The target, a gamma-glutamylcyclotransferase from a Chloroflexota bacterium, or possibly one domain of it: MKSPFFYFGFGSNLNESRLHIHCPSAQFLTTAELPHFRLAFTIRSENTWQGGVGDILPSSDESVWGALWLIDDEDSEELDKQEGVFRTPPAYQRKSVQVRTPANDLITCRTYQVVSPNFAGYSPSSAYKETMLKGAKEIGLPDFYIDFLENI

The starting design, a 93-residue minibinder: MTLKKVNKMLKAVDKAYKSADKDDKKVLKEIRKFGKLLKEFYEDGEGDPKQTSSIIKAASKMLPKIVNLGEDLDEIKEQAFELLKIFLNKLKQ

Predicted starting complex, target first:
Amino acid sequence: MKSPFFYFGFGSNLNESRLHIHCPSAQFLTTAELPHFRLAFTIRSENTWQGGVGDILPSSDESVWGALWLIDDEDSEELDKQEGVFRTPPAYQRKSVQVRTPANDLITCRTYQVVSPNFAGYSPSSAYKETMLKGAKEIGLPDFYIDFLENI
Amino acid sequence: MTLKKVNKMLKAVDKAYKSADKDDKKVLKEIRKFGKLLKEFYEDGEGDPKQTSSIIKAASKMLPKIVNLGEDLDEIKEQAFELLKIFLNKLKQ
């Protein structure tokens, strides 16, 4: 028996339908804030999105908002696969972070961060932005953050 | 019915605690805390956002540690996971 895990999604995996493609066990828990990071687009998705895809970079005065999910262990390797963990070189790697819930509790969870970021950045595709925005609205991210996402 | 499952897990935790080693006792304490919060939630008629937040926090402390339990405690692990999933499904109403 292996434990389910908490996962913080901040990009396309804000969208439940998208996350369920690889992780059908995923259950939404709450919105969450990852403090001291900023959203960036430091890697390009050639096949799925044809554009920049989300990353988190350290930033002392900024936050990344997203969704906290509970995922069964049976989907853990499929999530890694979606994130390109097994590629050579890997696209993303697992990262343990603490996110803040609306009740002001800190929850330790898994997220993913780009292994070899291109700091010049890439523009996300319309499809990626649409997927991210739809997810953000469905889970109820704050209006100021939805406005931020709309202007990327 | 869910309250009966919570009480069953809490009884199993208390029984296992008596003979568990020090490392397993630490994890069993986290499971007990989670279970007691669930018990209060189901007894109080459900829906207090502060109770919900406390249960999620307790689960977040429990889940990383539960992987360290010995296989002889697998039944308690299954009960805890089942109850967490039932709770989360309830919240989606």

The site spans the target's N-terminal residues and strands bearing Phe6, Leu29, Leu70 and Ile107, with Asp72 and Asp105 at its margins. The binder meets it with helices 3 and 4. All structures and binding outcomes here are computed predictions, not experimental measurements. Each step alters the best binder so far, the parent, and is judged against it.

The first step makes Ser60→Trp and Leu88→Tyr. Ser60 lies against the target's Phe6 and Ile107, and Leu88 against its Gln27, Leu29 and Leu70. Predicted binding is weaker, and the binder cannot be placed reliably. Either aromatic ring might crowd the interface.

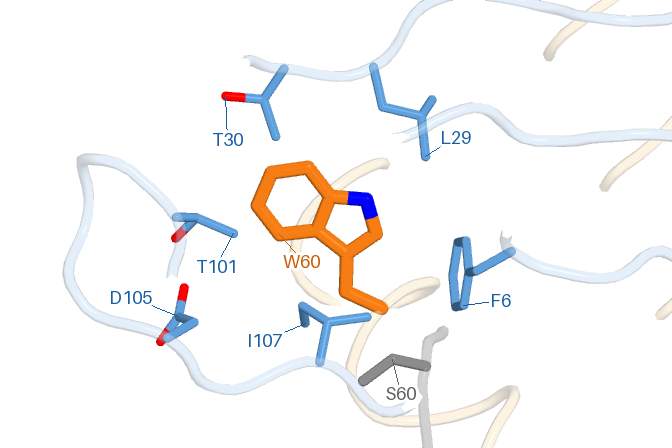
Ser60→Trp near the target's Phe6 and Ile107, with the old side chain gray, the new one orange and target residues blue. Here and below, any dashes link polar atoms that lie close in one sampled model; the text counts only contacts that most of the models share.

Next come Ala59→Trp and Ile66→His, at residues that only graze the target's Phe6 and Ser3, respectively. Predicted affinity falls. No dependable pose emerges, so excess bulk at position 59 is only a guess.

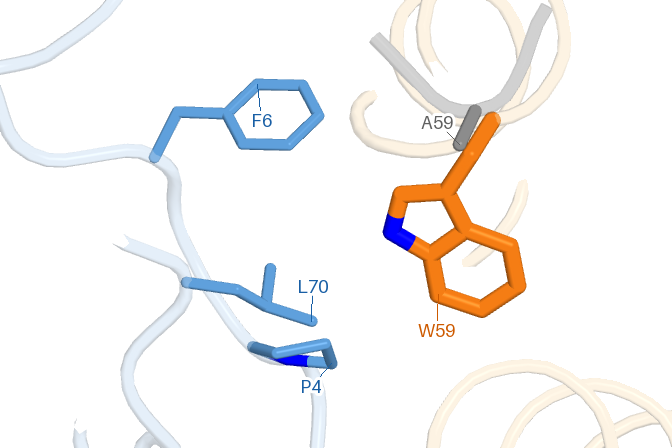
Ala59→Trp with the target's Pro4, Phe6 and Leu70.

Lys57→Gly removes a side chain that rests on the target's Asp105 and Ile107 and forms a salt bridge with the aspartate. The substitution is predicted to be tolerated, though the parent stays. Glycine keeps no stable contact, suggesting that the bridge contributes little, as is common for exposed ion pairs.

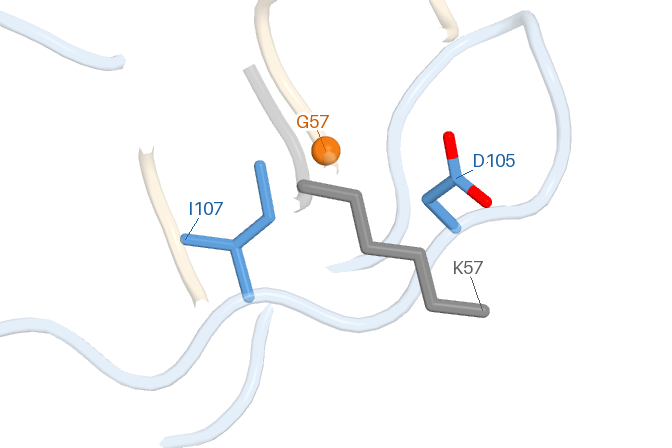
Lys57→Gly beside the target's Asp105 and Ile107.

Leu63→Gln replaces a residue that leans on the target's Pro4 and Phe6 and has a backbone hydrogen bond with its Ser3. Predicted binding is about the same, and the substitution is not kept. Glutamine only brushes the target's Ser3, Pro4 and Phe5, so close packing here seems dispensable in this parent.

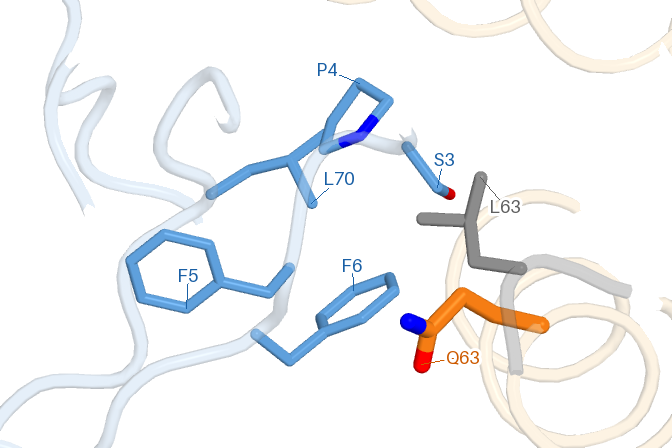
Leu63→Gln among the target's Ser3, Pro4, Phe5 and Phe6.

On helix 4, Leu84→Tyr is paired with Asn89→Gln. Leu84 sits on the target's Leu70, while Asn89 hydrogen-bonds to its Gln27. The pair is predicted to be damaging and leaves the pose uncertain. Both side chains grow, and either could upset the fit.

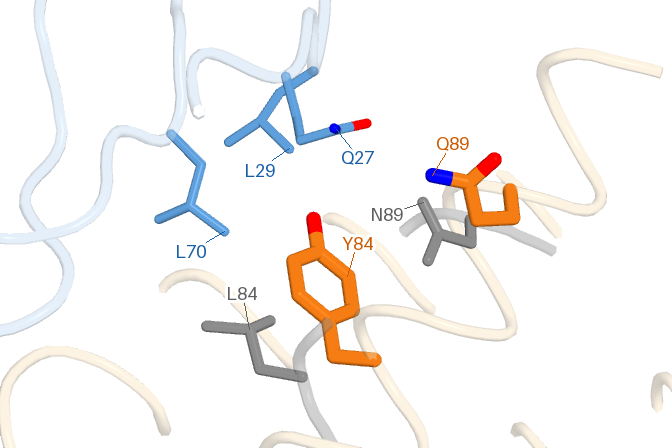
Leu84→Tyr and Asn89→Gln facing the target's Gln27, Leu29 and Leu70.

Ala59→Thr modestly enlarges a residue just within reach of the target's Phe6. Predicted affinity holds level, and the parent is retained. Threonine settles against the ring, but the binder's Ser53 loses its hydrogen bond to the target's Asp105, perhaps cancelling the gain.

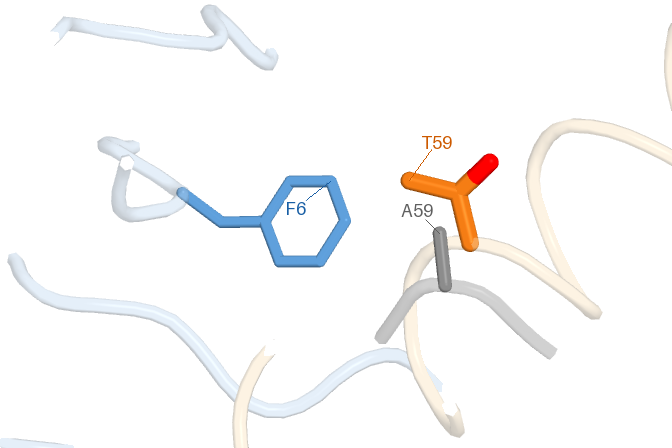
Ala59→Thr next to the target's Phe6.

The following step combines Ala59→Asp, Leu63→Met and Glu78→Ile. In the parent, Ala59 skims the target's Phe6, Leu63 engages its Ser3, Pro4 and Phe6, and Glu78 lies along its Met1. Predicted binding weakens, with no trustworthy pose. A carboxylate beside the phenyl ring is a plausible but untested cause.

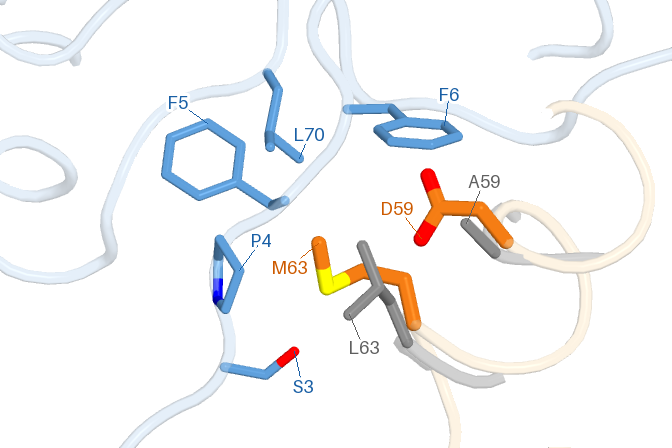
Leu63→Met and Ala59→Asp, laid onto the parent's pose, near the target's Ser3, Pro4 and Phe6.

Glu78→Asn shortens and neutralizes a side chain resting on the target's Met1. Predicted affinity is essentially unchanged, and the parent stands. The charge may be unimportant, though the pose is too uncertain to show what asparagine touches.

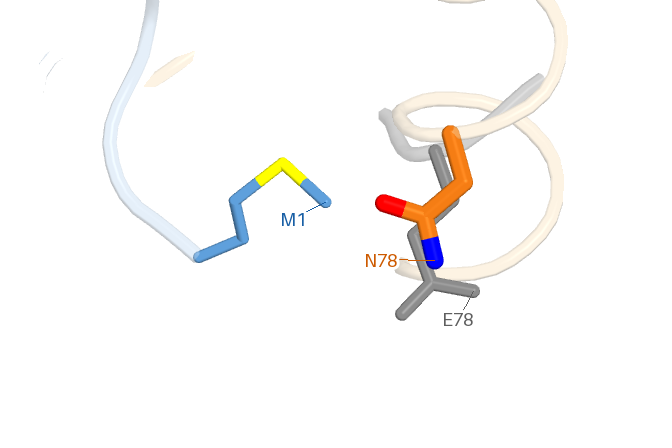
Glu78→Asn beside the target's Met1.

Ile56→Val, Glu78→Ile and Leu84→Asp then arrive together. Ile56 lightly touches the target's Phe6 and Ile107, Glu78 meets its Met1, and Leu84 covers its Leu70. The combination is predicted to be damaging, and no clear binding mode results. Aspartate would be costly to bury against leucine, but it cannot be blamed alone.

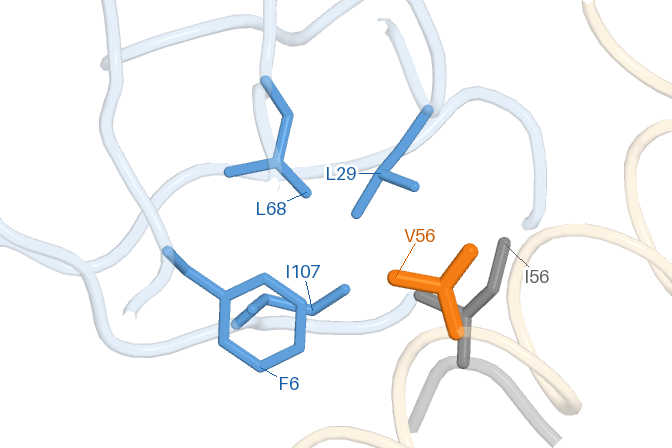
Ile56→Val near the target's Phe6, Leu29, Leu68 and Ile107.

Ser53→Met and Lys85→Asn alter two polar contacts, the serine's hydrogen bond to the target's Asp105 and the lysine's salt bridge to its Asp72. Predicted affinity drops, and the placement is unreliable. Methionine cannot replace a hydroxyl, nor asparagine a positive charge, so either loss could matter.

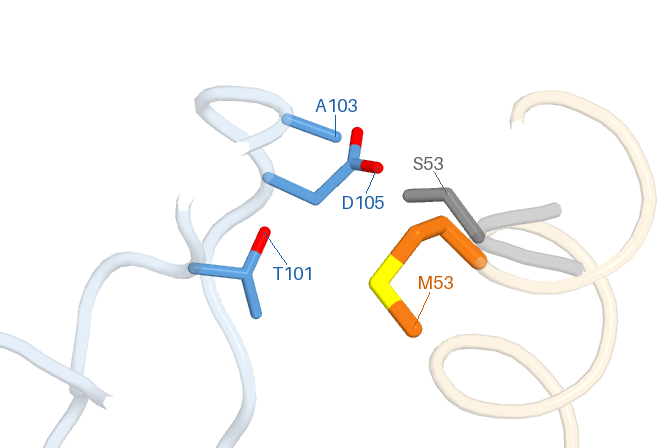
Ser53→Met with the target's Thr101, Ala103 and Asp105.

Ala59→Glu is tried alone, where alanine makes glancing contact with the target's Phe6. Here predicted binding is weaker, without a credible pose. Since threonine is tolerated, the likely trouble is charge or length next to the aromatic ring.

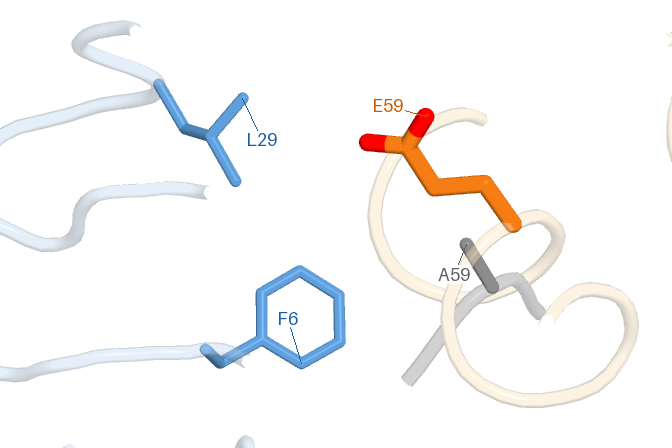
Ala59→Glu near the target's Phe6 and Leu29.

Leu84→Ala trims the side chain lying on the target's Leu70. This is predicted to be damaging, and the pose becomes doubtful. Alanine probably cannot reach its partner. Together with the tyrosine and aspartate variants, this suggests that the position needs both leucine's size and its nonpolar character.

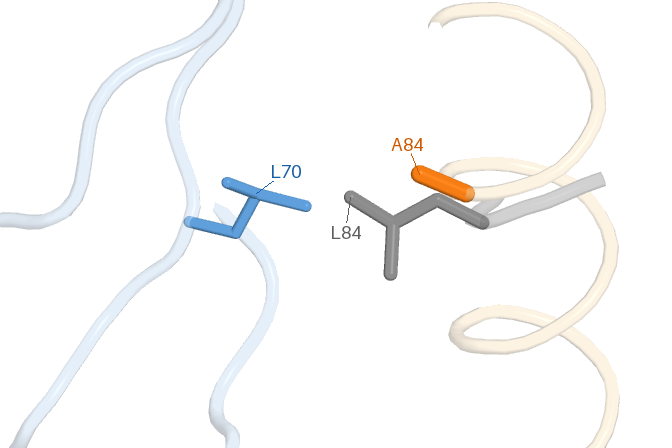
Leu84→Ala opposite the target's Leu70.

Ala59→Gly and Leu63→Ala pare down helix 3, where Ala59 borders the target's Phe6 and Leu63 contacts its Ser3, Pro4 and Phe6. Predicted affinity declines, and no pose is well supported. The pair removes nonpolar surface, and glycine may also loosen the helix.

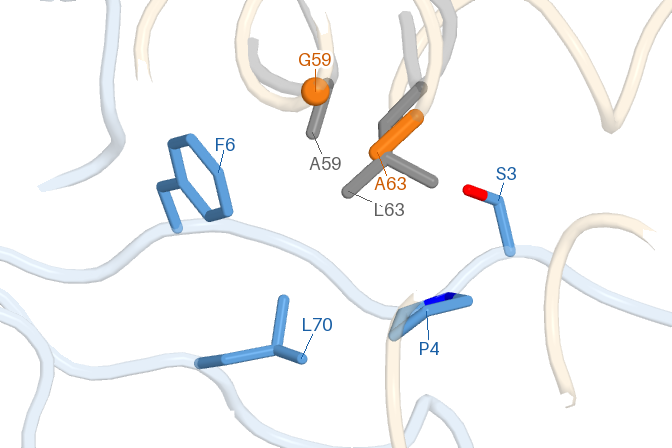
Leu63→Ala and Ala59→Gly, laid onto the parent's pose, by the target's Ser3, Pro4 and Phe6.

Lys57→Leu comes with Lys85→Arg. Lys57 lies over the target's Ile107 and pairs with its Asp105, while Lys85 pairs with its Asp72. Predicted binding is much stronger, and this design becomes the parent. Leu57 rests against Asp105 and Arg85 keeps the bridge to Asp72, although the binder's Ser53 loses its hydrogen bond. Leucine may shield the interface better, or arginine's broad guanidinium may hold the carboxylate better, but the step does not separate them.

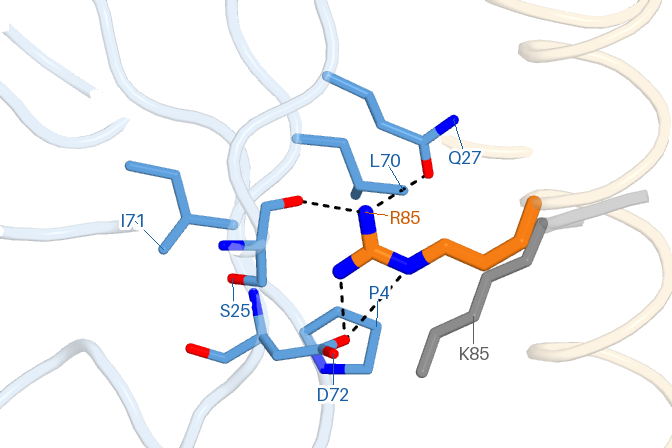
Lys85→Arg near the target's Gln27, Leu70 and Asp72.

The next set is Ala59→Glu, Phe81→Ile and Arg85→Met. Ala59 is at the fringe of the target's Phe6, Phe81 spreads over its Met1, Ser3 and Pro4, and Arg85 bridges to its Asp72. Predicted affinity falls sharply, and the pose is undefined. Glu59 was already unfavorable alone in the earlier parent, and losing the ring and the salt bridge may add to the cost.

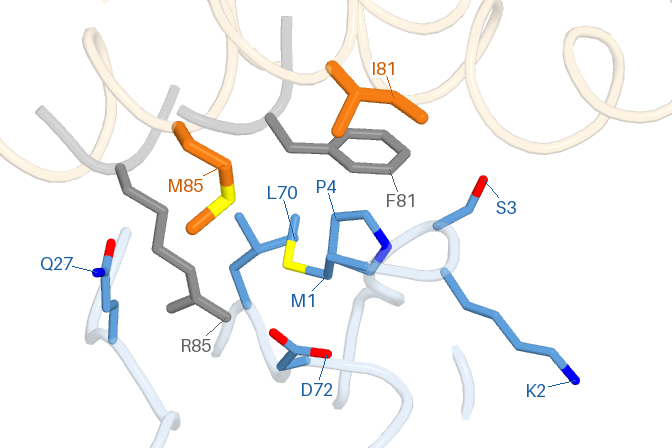
Phe81→Ile and Arg85→Met with the target's Met1, Ser3, Pro4 and Asp72.

Pro64→Glu, Ile66→Val and Lys92→Asn follow. Pro64 has no lasting target contact, Ile66 grazes the target's Ser3, and Lys92 just reaches its Glu16. Together they are predicted to be strongly advantageous, and all are carried forward. Asn92 hydrogen-bonds to the backbone of the target's Phe28, Glu64 brushes its Thr108, and Val66 still grazes Ser3.

Helix 3 also shifts its contacts. The binder's Ser53 bonds to the target's Thr101 and Asp105, and Ile56 settles on Phe6. Meanwhile the binder's Ser60 leaves Ile107, and its Leu63 and Val67 lose their holds on Ser3. Removing a proline may let the helix seat better, and the new backbone bond may help, but no substitution is isolated.

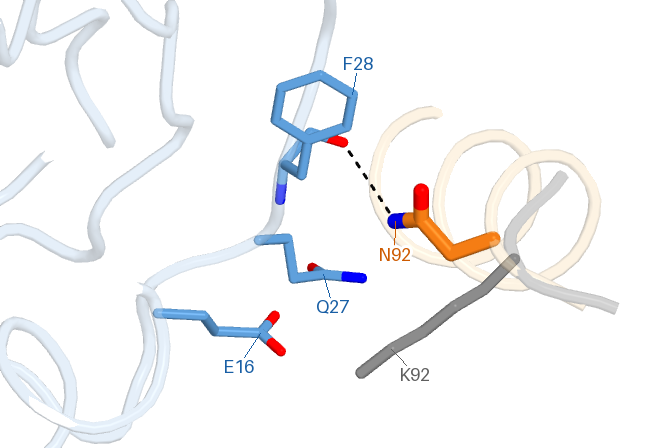
Lys92→Asn beside the target's Glu16, Gln27 and Phe28.

Leu57→Val, Ala59→Val and Arg85→Gln are then tested. In this parent, Leu57 lies on the target's Asp105 and Ile107, Ala59 skims its Phe6, and Arg85 only lightly touches its Gln27 and Asp72. Predicted binding is weaker. Val57 keeps both partners, Val59 presses on Phe6, and Gln85 meets the target's Met1 and hydrogen-bonds to Gln27. The binder's Leu84 also reaches Met1, but Glu78 loses Met1, Phe81 loses Ser3, and Asn89 loses its bond to Gln27. These trades do not clearly explain the result, though valine's modest helix propensity or the missing positive charge could contribute.

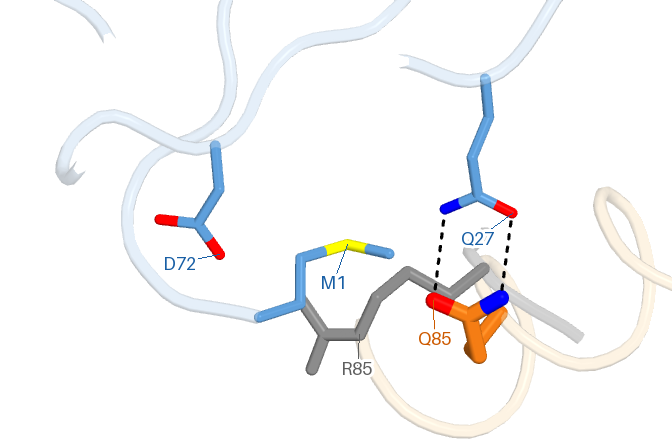
Arg85→Gln among the target's Met1, Gln27 and Asp72.

Leu88→Ala shortens a side chain that contacts the target's Gln27, Leu29 and Leu70. Predicted affinity rises, and the substitution is kept. Alanine retains only Gln27, while the binder's Leu91 now lies on Leu29 and its Asn89 gives up the bond to Gln27. The smaller residue probably lets the end of helix 4 approach the strand more closely.

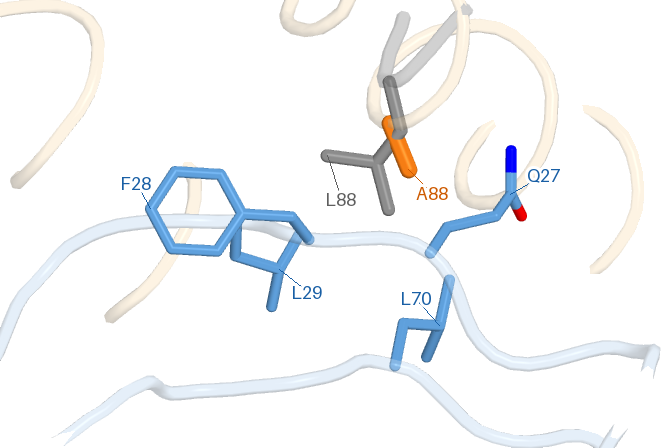
Leu88→Ala facing the target's Gln27, Phe28, Leu29 and Leu70.

The best design carries Lys57→Leu, Pro64→Glu, Ile66→Val, Lys85→Arg, Leu88→Ala and Lys92→Asn. Its interface is confidently modelled, and its predicted binding is far stronger than at the start.

Its sequence: MTLKKVNKMLKAVDKAYKSADKDDKKVLKEIRKFGKLLKEFYEDGEGDPKQTSSIILAASKMLEKVVNLGEDLDEIKEQAFELLRIFANKLNQ

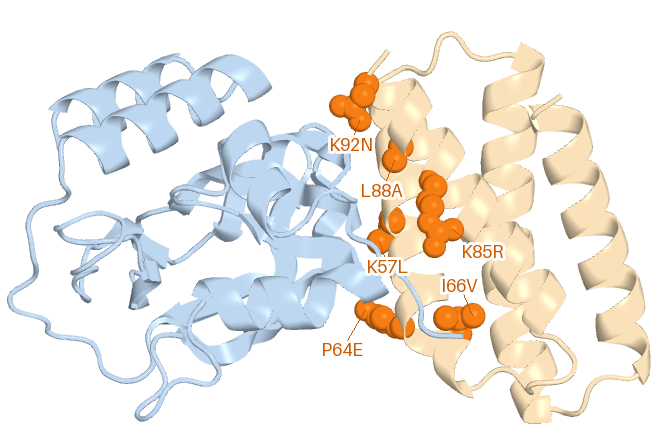
The final complex, with the target pale blue, the binder pale orange and side chains that differ from the start as orange spheres.

For this target, the predictions favor a nonpolar center with polar edges. On helix 3, the binder's Ile56, Leu57 and Leu63 cover the patch around the target's Pro4, Phe6 and Ile107. On helix 4, Phe81 lies across the target's N-terminus, Leu84 on Leu70, and Leu91 on Leu29. Single substitutions support a full-sized aliphatic side chain at binder position 84 and a small one at 88.

At the edges, the favored binder offers hydrogen-bonding groups: Ser53 for the target's Thr101 and Asp105, Ser60 and Glu64 for its Thr108, and Asn92 for its Phe28 backbone. Arg85 supplies a positive charge for the target's Asp72, whereas a salt bridge from position 57 appears unnecessary. The predictions favor keeping position 59 small and uncharged, and avoiding glutamate there or alanine at 84. Large aromatics at 59, 60, 84 and 88 and proline at 64 also look best avoided, though that evidence comes only from combined substitutions.